The starting design is a 73-residue minibinder that sits against ribosome maturation factor RimM from Weeksellaceae, using several strands and its first helix.

Target: MQLEDCYYLGTITKTHGLKGHLIVKLDTDVPEAYNNLESVFININEIPVPFFINECQLYNKDSLRVKFEDTSINSQDLIGTKLYLPLNTLPELKGKQFYYHEVINFSLVDENYQKIGEITEINDNSAQALFIIKLSKNNKFIYIPVINDWIIEVSRNDQYISMTLPEGILDL

Starting design: SAIITVEVNGEEVLAYQPKSEERAEELLAKQAKILSELKESGAIEELEIDEDSIRAIYESNGKEVEQTIKIVR

This is the structural model for those sequences.
């Protein structure tokens, strides 16, 4: 079981109160999906170890107030640790929103639903995320910006993303 | 009362102190379900689930890892 089998949920940022509650700053667009979370994984020596949650509720719009089941680790020592969940527990996204891992191997199609290529990877190392596309016509790889206004549809059932693309982008 | 221990390659890395044996059994069962789904997805190579223990074998960073989660009564 590796980090790639899980997704980053958030980071414990501080204590809250005097009874062992902690604040978790969430990294999600759907914080309400985690209001009754029962467990997380924390990496100890790069090994995901389960931490069971006794109390969990939304705190502000972007955080959780959490109390873990009593453990051998003092809760204050957990400040700064990253929390992870299995990929299969990701909340379902709507419309044009999607998880990057979800759309790997999806077809990229144009506005007439003609196949352009296949999404092989998403590069998010810069401020602008990029689809890495293997073109159907010549098997070359190109980068296409992940821009919401260019996306017409994300079809999970038929495994494609439909986009309107600027002229000449496929020649780069 | 019961204690849940987590061992990695024979070394205890965490212990839980649930308030009751019933809670300990509930937590172990919940973890068994999560790990079973990870076994089906291929993230875990071997998984043994007994009444009071879970033993999982998987690869992490190119090394084989044995994790044992068990109730100690």

Every complex described here is modelled, and every binding outcome is predicted from those models rather than measured.

The binder's strands cover a nonpolar stretch of the target that includes I47, V49 and F51, while binder A15 and Q17 form backbone hydrogen bonds with target S72 and D70. The helix crosses target F52, with salt bridges to target E38 and E69. Each variant is compared with the parent sequence, the best design so far.

Could K30->H give the binder a tighter hold on the target?

Prediction: Yes, a tighter hold. This helix position gives up its salt bridge to target E38, but histidine still touches that residue, lies against target F52 and hydrogen-bonds to S39. The compact ring may suit this partly polar, partly aromatic spot. H30 joins the parent sequence.

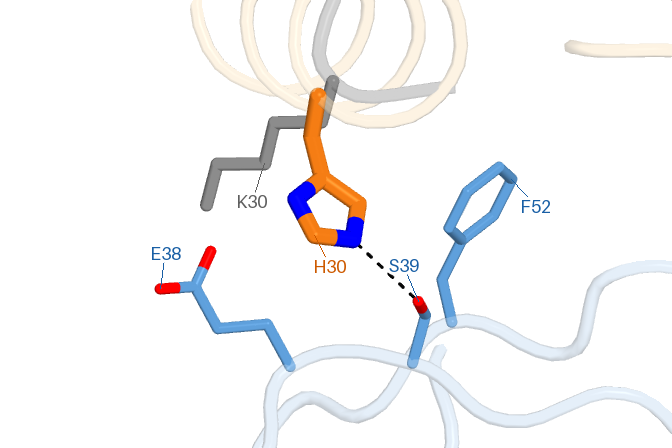
K30->H, with the old side chain in gray, the new one in orange, and target E38, S39 and F52 in blue. Throughout, dashed lines are the polar contacts of just the one model drawn; only those that persist from model to model count as bonds in the text.

Does R23->E make this a better or a worse binder?

Prediction: A far worse binder. From the helix, arginine forms a salt bridge with target E69 and a hydrogen bond to the I53 backbone. Glutamate makes no lasting contact and the binder sits differently, plausibly because like charges repel.

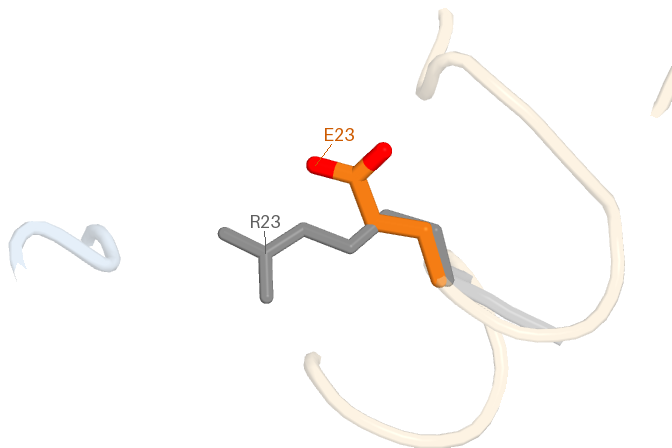
R23->E, with the old binder laid onto the new pose and no target residue near enough to draw.

Is binding impaired by L27->K?

Prediction: Yes, severely. Like leucine, lysine reaches from the helix to target F52 and E69, and it adds polar bonds to E38 and I53. However, binder H30 loses its contacts with target S39 and F52. The new bonds probably cannot repay the cost of partly burying a charge.

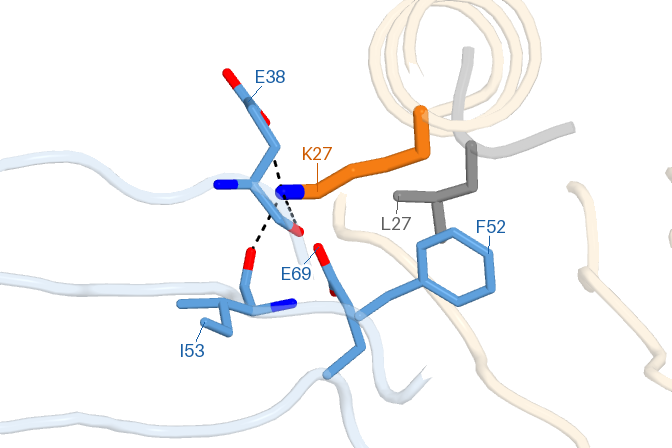
L27->K beside target E38, F52, I53 and E69.

Should I expect L14->A/A43->G to leave binding intact, or change it?

Prediction: Change it, much for the worse. On the second strand, alanine loses leucine's contacts with target V49, F51 and I73, and neighboring A15 loses a backbone bond to target S72. In the loop, glycine keeps the bond to target M1 but no longer touches D5. Lost hydrophobic packing is a likely cause, though neither edit is tested alone.

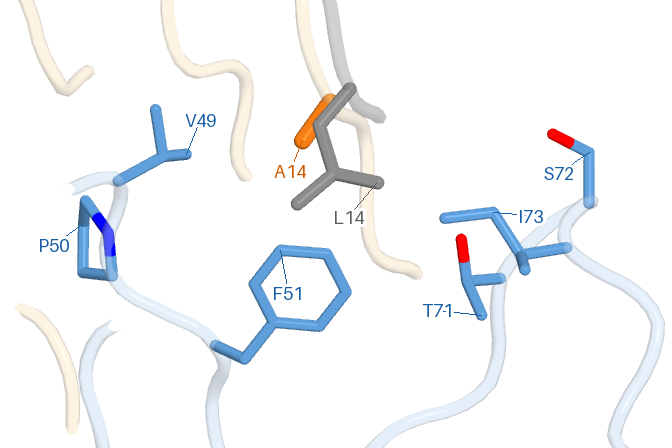
L14->A among target V49, P50, F51, T71, S72 and I73.

Could L27->V tighten the binder's hold?

Prediction: No, the hold stays similar. Valine falls short of target E69 but still meets F52, suggesting that a smaller nonpolar side chain is enough. The parent sequence keeps leucine.

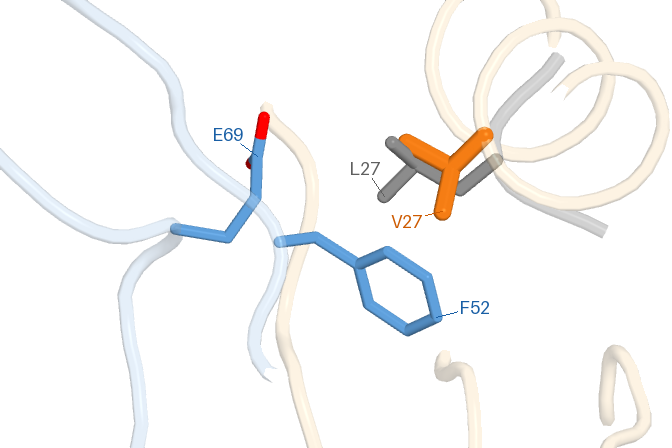
L27->V next to target F52 and E69.

Would you judge the binder better or worse with A43->R?

Prediction: Much worse. Arginine gains a salt bridge to target D5, but the loop's backbone bond to target M1 disappears, as does the bond from binder N61 to target E46. The bulky side chain may unseat the loop.

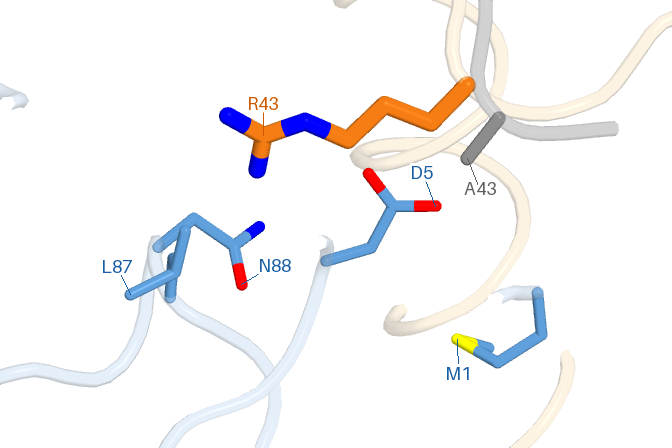
A43->R with target M1, D5, L87 and N88.

Does V8->M impair binding?

Prediction: Yes, greatly. Valine on the first strand rests against target I47. With methionine the binder cannot be placed reliably, so crowding by the longer side chain is only a guess.

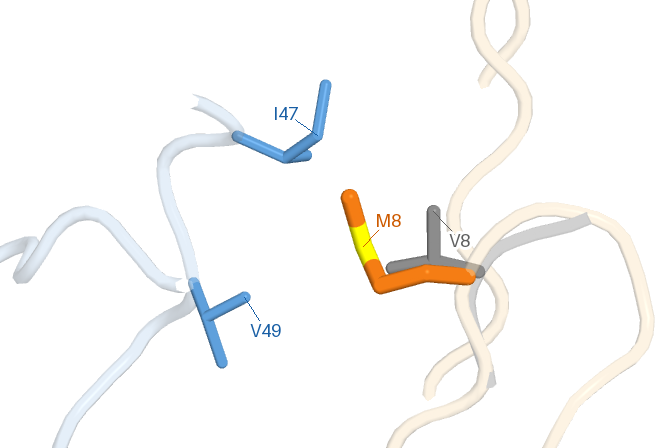
V8->M near target I47 and V49, with the variant laid onto the earlier pose.

Will L14->R leave binding as it is, or change it?

Prediction: Change it, sharply for the worse. Arginine still touches target F51 and I73 and pairs with D70, but lets go of V49. Binder A15 and Q17 also lose backbone bonds to target S72 and D70. As with the alanine variant, this suggests that leucine helps seat the strand.

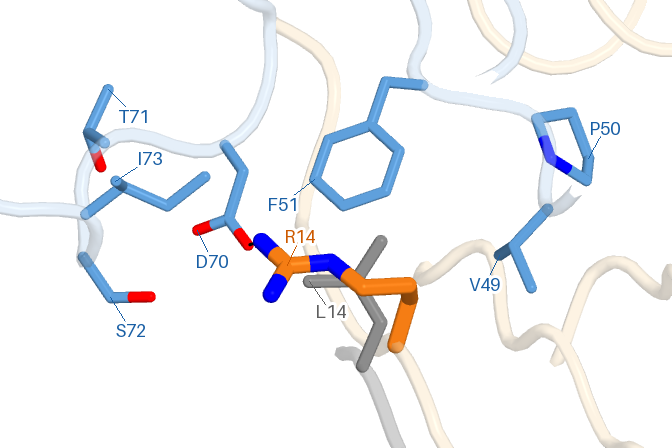
L14->R amid target V49, P50, F51 and D70 through I73.

Might N61->S give a firmer grip on the target?

Prediction: No, the grip is about the same. Serine only grazes target E46, where asparagine makes a hydrogen bond, so this loop bond appears dispensable. N61 stays in the parent sequence.

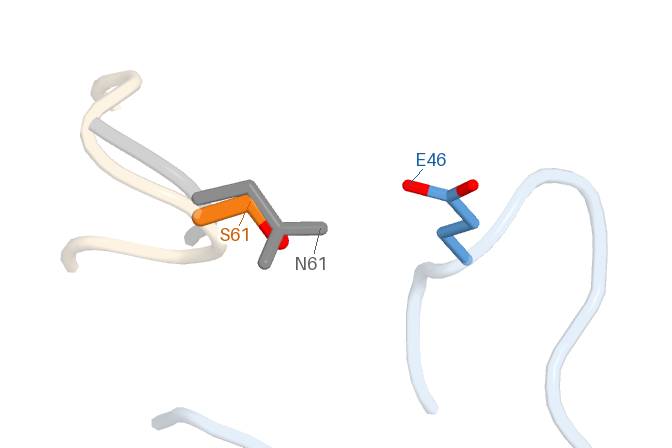
N61->S beside target E46.

Does R23->F/Q31->K yield a better or a worse binder?

Prediction: A far worse one. These helix edits remove the arginine that bonds to target I53 and E69 and put a charge where glutamine lies against target P50 and F52. No dependable arrangement of the complex emerges, and either edit or both could be responsible.

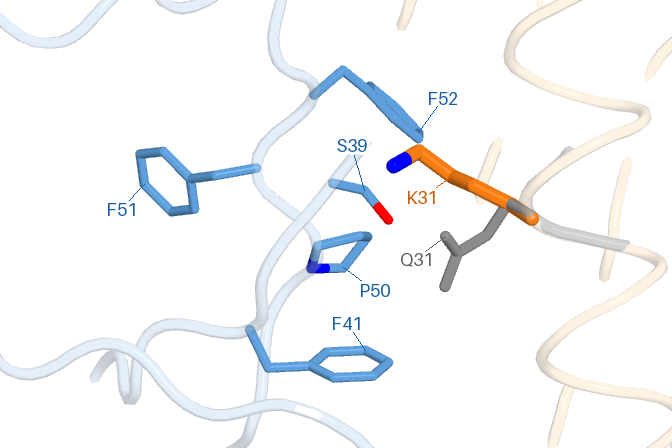
Q31->K near target S39, F41, P50, F51 and F52, with the variant laid onto the earlier pose.

Is binding weakened by N61->L?

Prediction: No, it is preserved. Leucine leans against target E46 without a hydrogen bond, again pointing to a tolerant loop position. The parent sequence is unchanged.

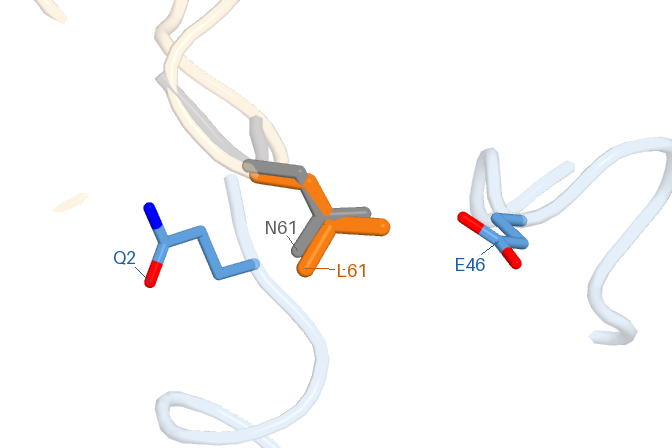
N61->L with target Q2 and E46.

Should I expect binding to stay intact with V6->I/L35->F, or to change?

Prediction: To change, for the better. On the first strand, valine only brushes target V49, whereas isoleucine settles against V49 and P50. On the helix, leucine has no consistent partner, whereas phenylalanine meets target F41. Both plausibly extend the hydrophobic interface, though their shares cannot be separated. Both enter the parent sequence.

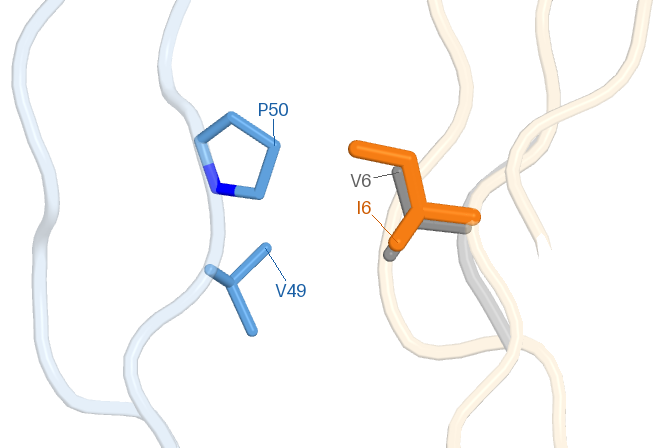
V6->I beside target V49 and P50.

Could I6->F/S60->E strengthen the hold?

Prediction: No, the hold is far looser. The variant has no trustworthy placement, so there are no new contacts to explain the result. Phenylalanine may be too large for isoleucine's space by target V49 and P50. Glutamate on the fourth strand may be repelled by target E46, which serine only skims.

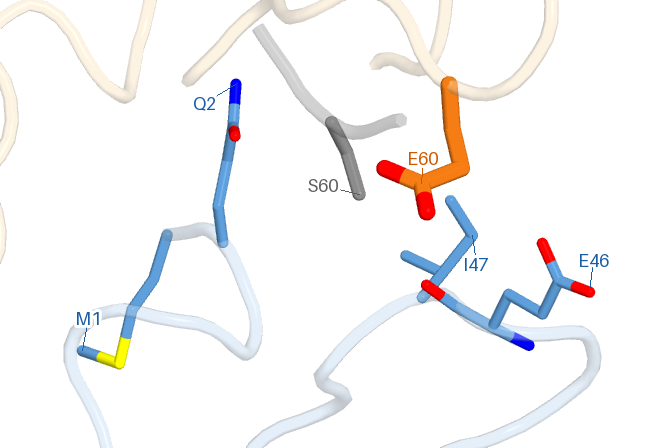
S60->E with target M1, Q2, E46 and I47.

Is the binder better or worse after L27->R?

Prediction: Worse. Arginine keeps the contact with target F52, hydrogen-bonds to I53 and N54, and forms a salt bridge with E69. Binder R23 loses its own bridge to that glutamate, so the arginines may compete. As with lysine, a positive charge seems ill suited here despite the added bonds.

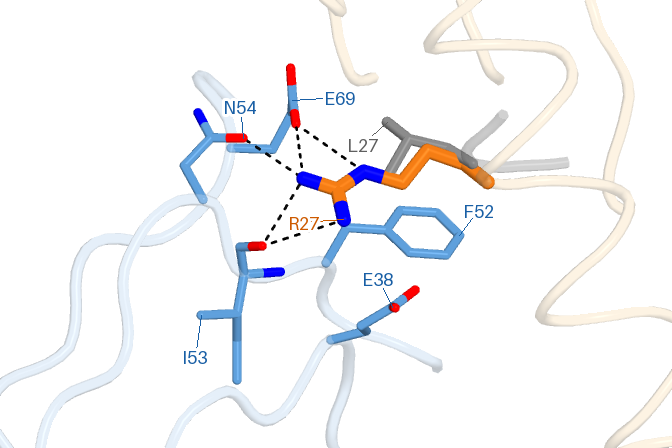
L27->R among target E38, F52, I53, N54 and E69.

Does binding suffer from Y16->V?

Prediction: Not at all; it is enhanced. On the second strand, valine gives up tyrosine's hydrogen bonds to the backbone of target P50 and F52 and its contact with E69, but still rests against F52 and T71. Binder L14 now meets target T71, and binder R23 lies against target E69. A smaller residue that favors strands may let its neighbors settle closer. V16 is carried forward.

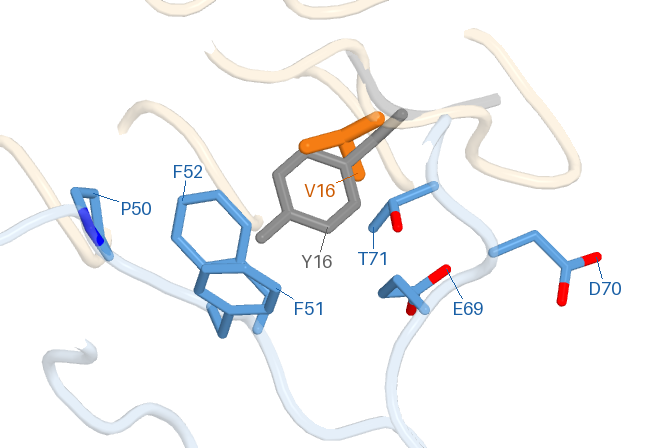
Y16->V with target P50, F51, F52, E69, D70 and T71.

Would V16->A leave binding intact, or alter it?

Prediction: Alter it, for the worse. Alanine scarcely reaches target F52 and T71. Binder I4 and I6 pick up contact with target F52 while binder H30 loses it. Alanine is probably too small to fill the site, and valine stays.

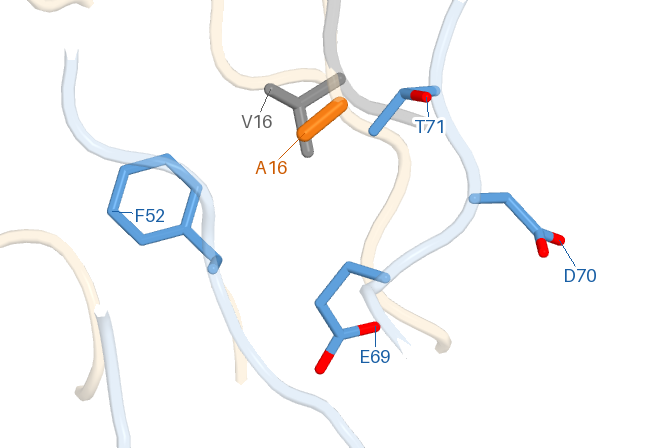
V16->A near target F52, E69, D70 and T71.

The best design overall carries V6->I/Y16->V/K30->H/L35->F and is predicted to bind far better than the start, with a confidently modelled interface.

Final design: SAIITIEVNGEEVLAVQPKSEERAEELLAHQAKIFSELKESGAIEELEIDEDSIRAIYESNGKEVEQTIKIVR

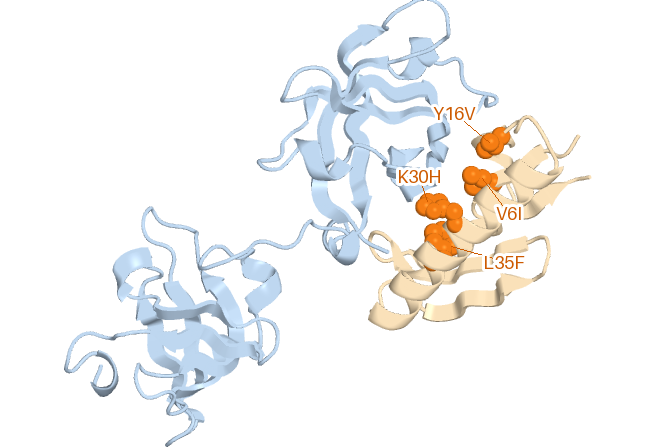
The whole final complex, with the target in pale blue, the binder in pale orange and side chains that differ from the start as orange spheres.

The predictions favor a binder that covers the target's nonpolar stretch from I47 to F52 with well-sized hydrophobic side chains: valine at binder positions 8 and 16, leucine at 14, and leucine or valine at 27. They also favor binder I6 and F35, tested as a pair, reaching target P50 and F41. Around this patch, the preferred design has H30 by target S39 and F52, R23 paired with target E69, and backbone bonds from A15, Q17 and the small A43 to target S72, D70 and M1. Binder position 61 accepts asparagine, serine or leucine.

The models disfavor positive charge at binder positions 14, 27 and 43, negative charge at 23, methionine at 8, and trimming 16 to alanine. On this target, an extra salt bridge is not expected to make up for disturbed packing or lost backbone hydrogen bonds.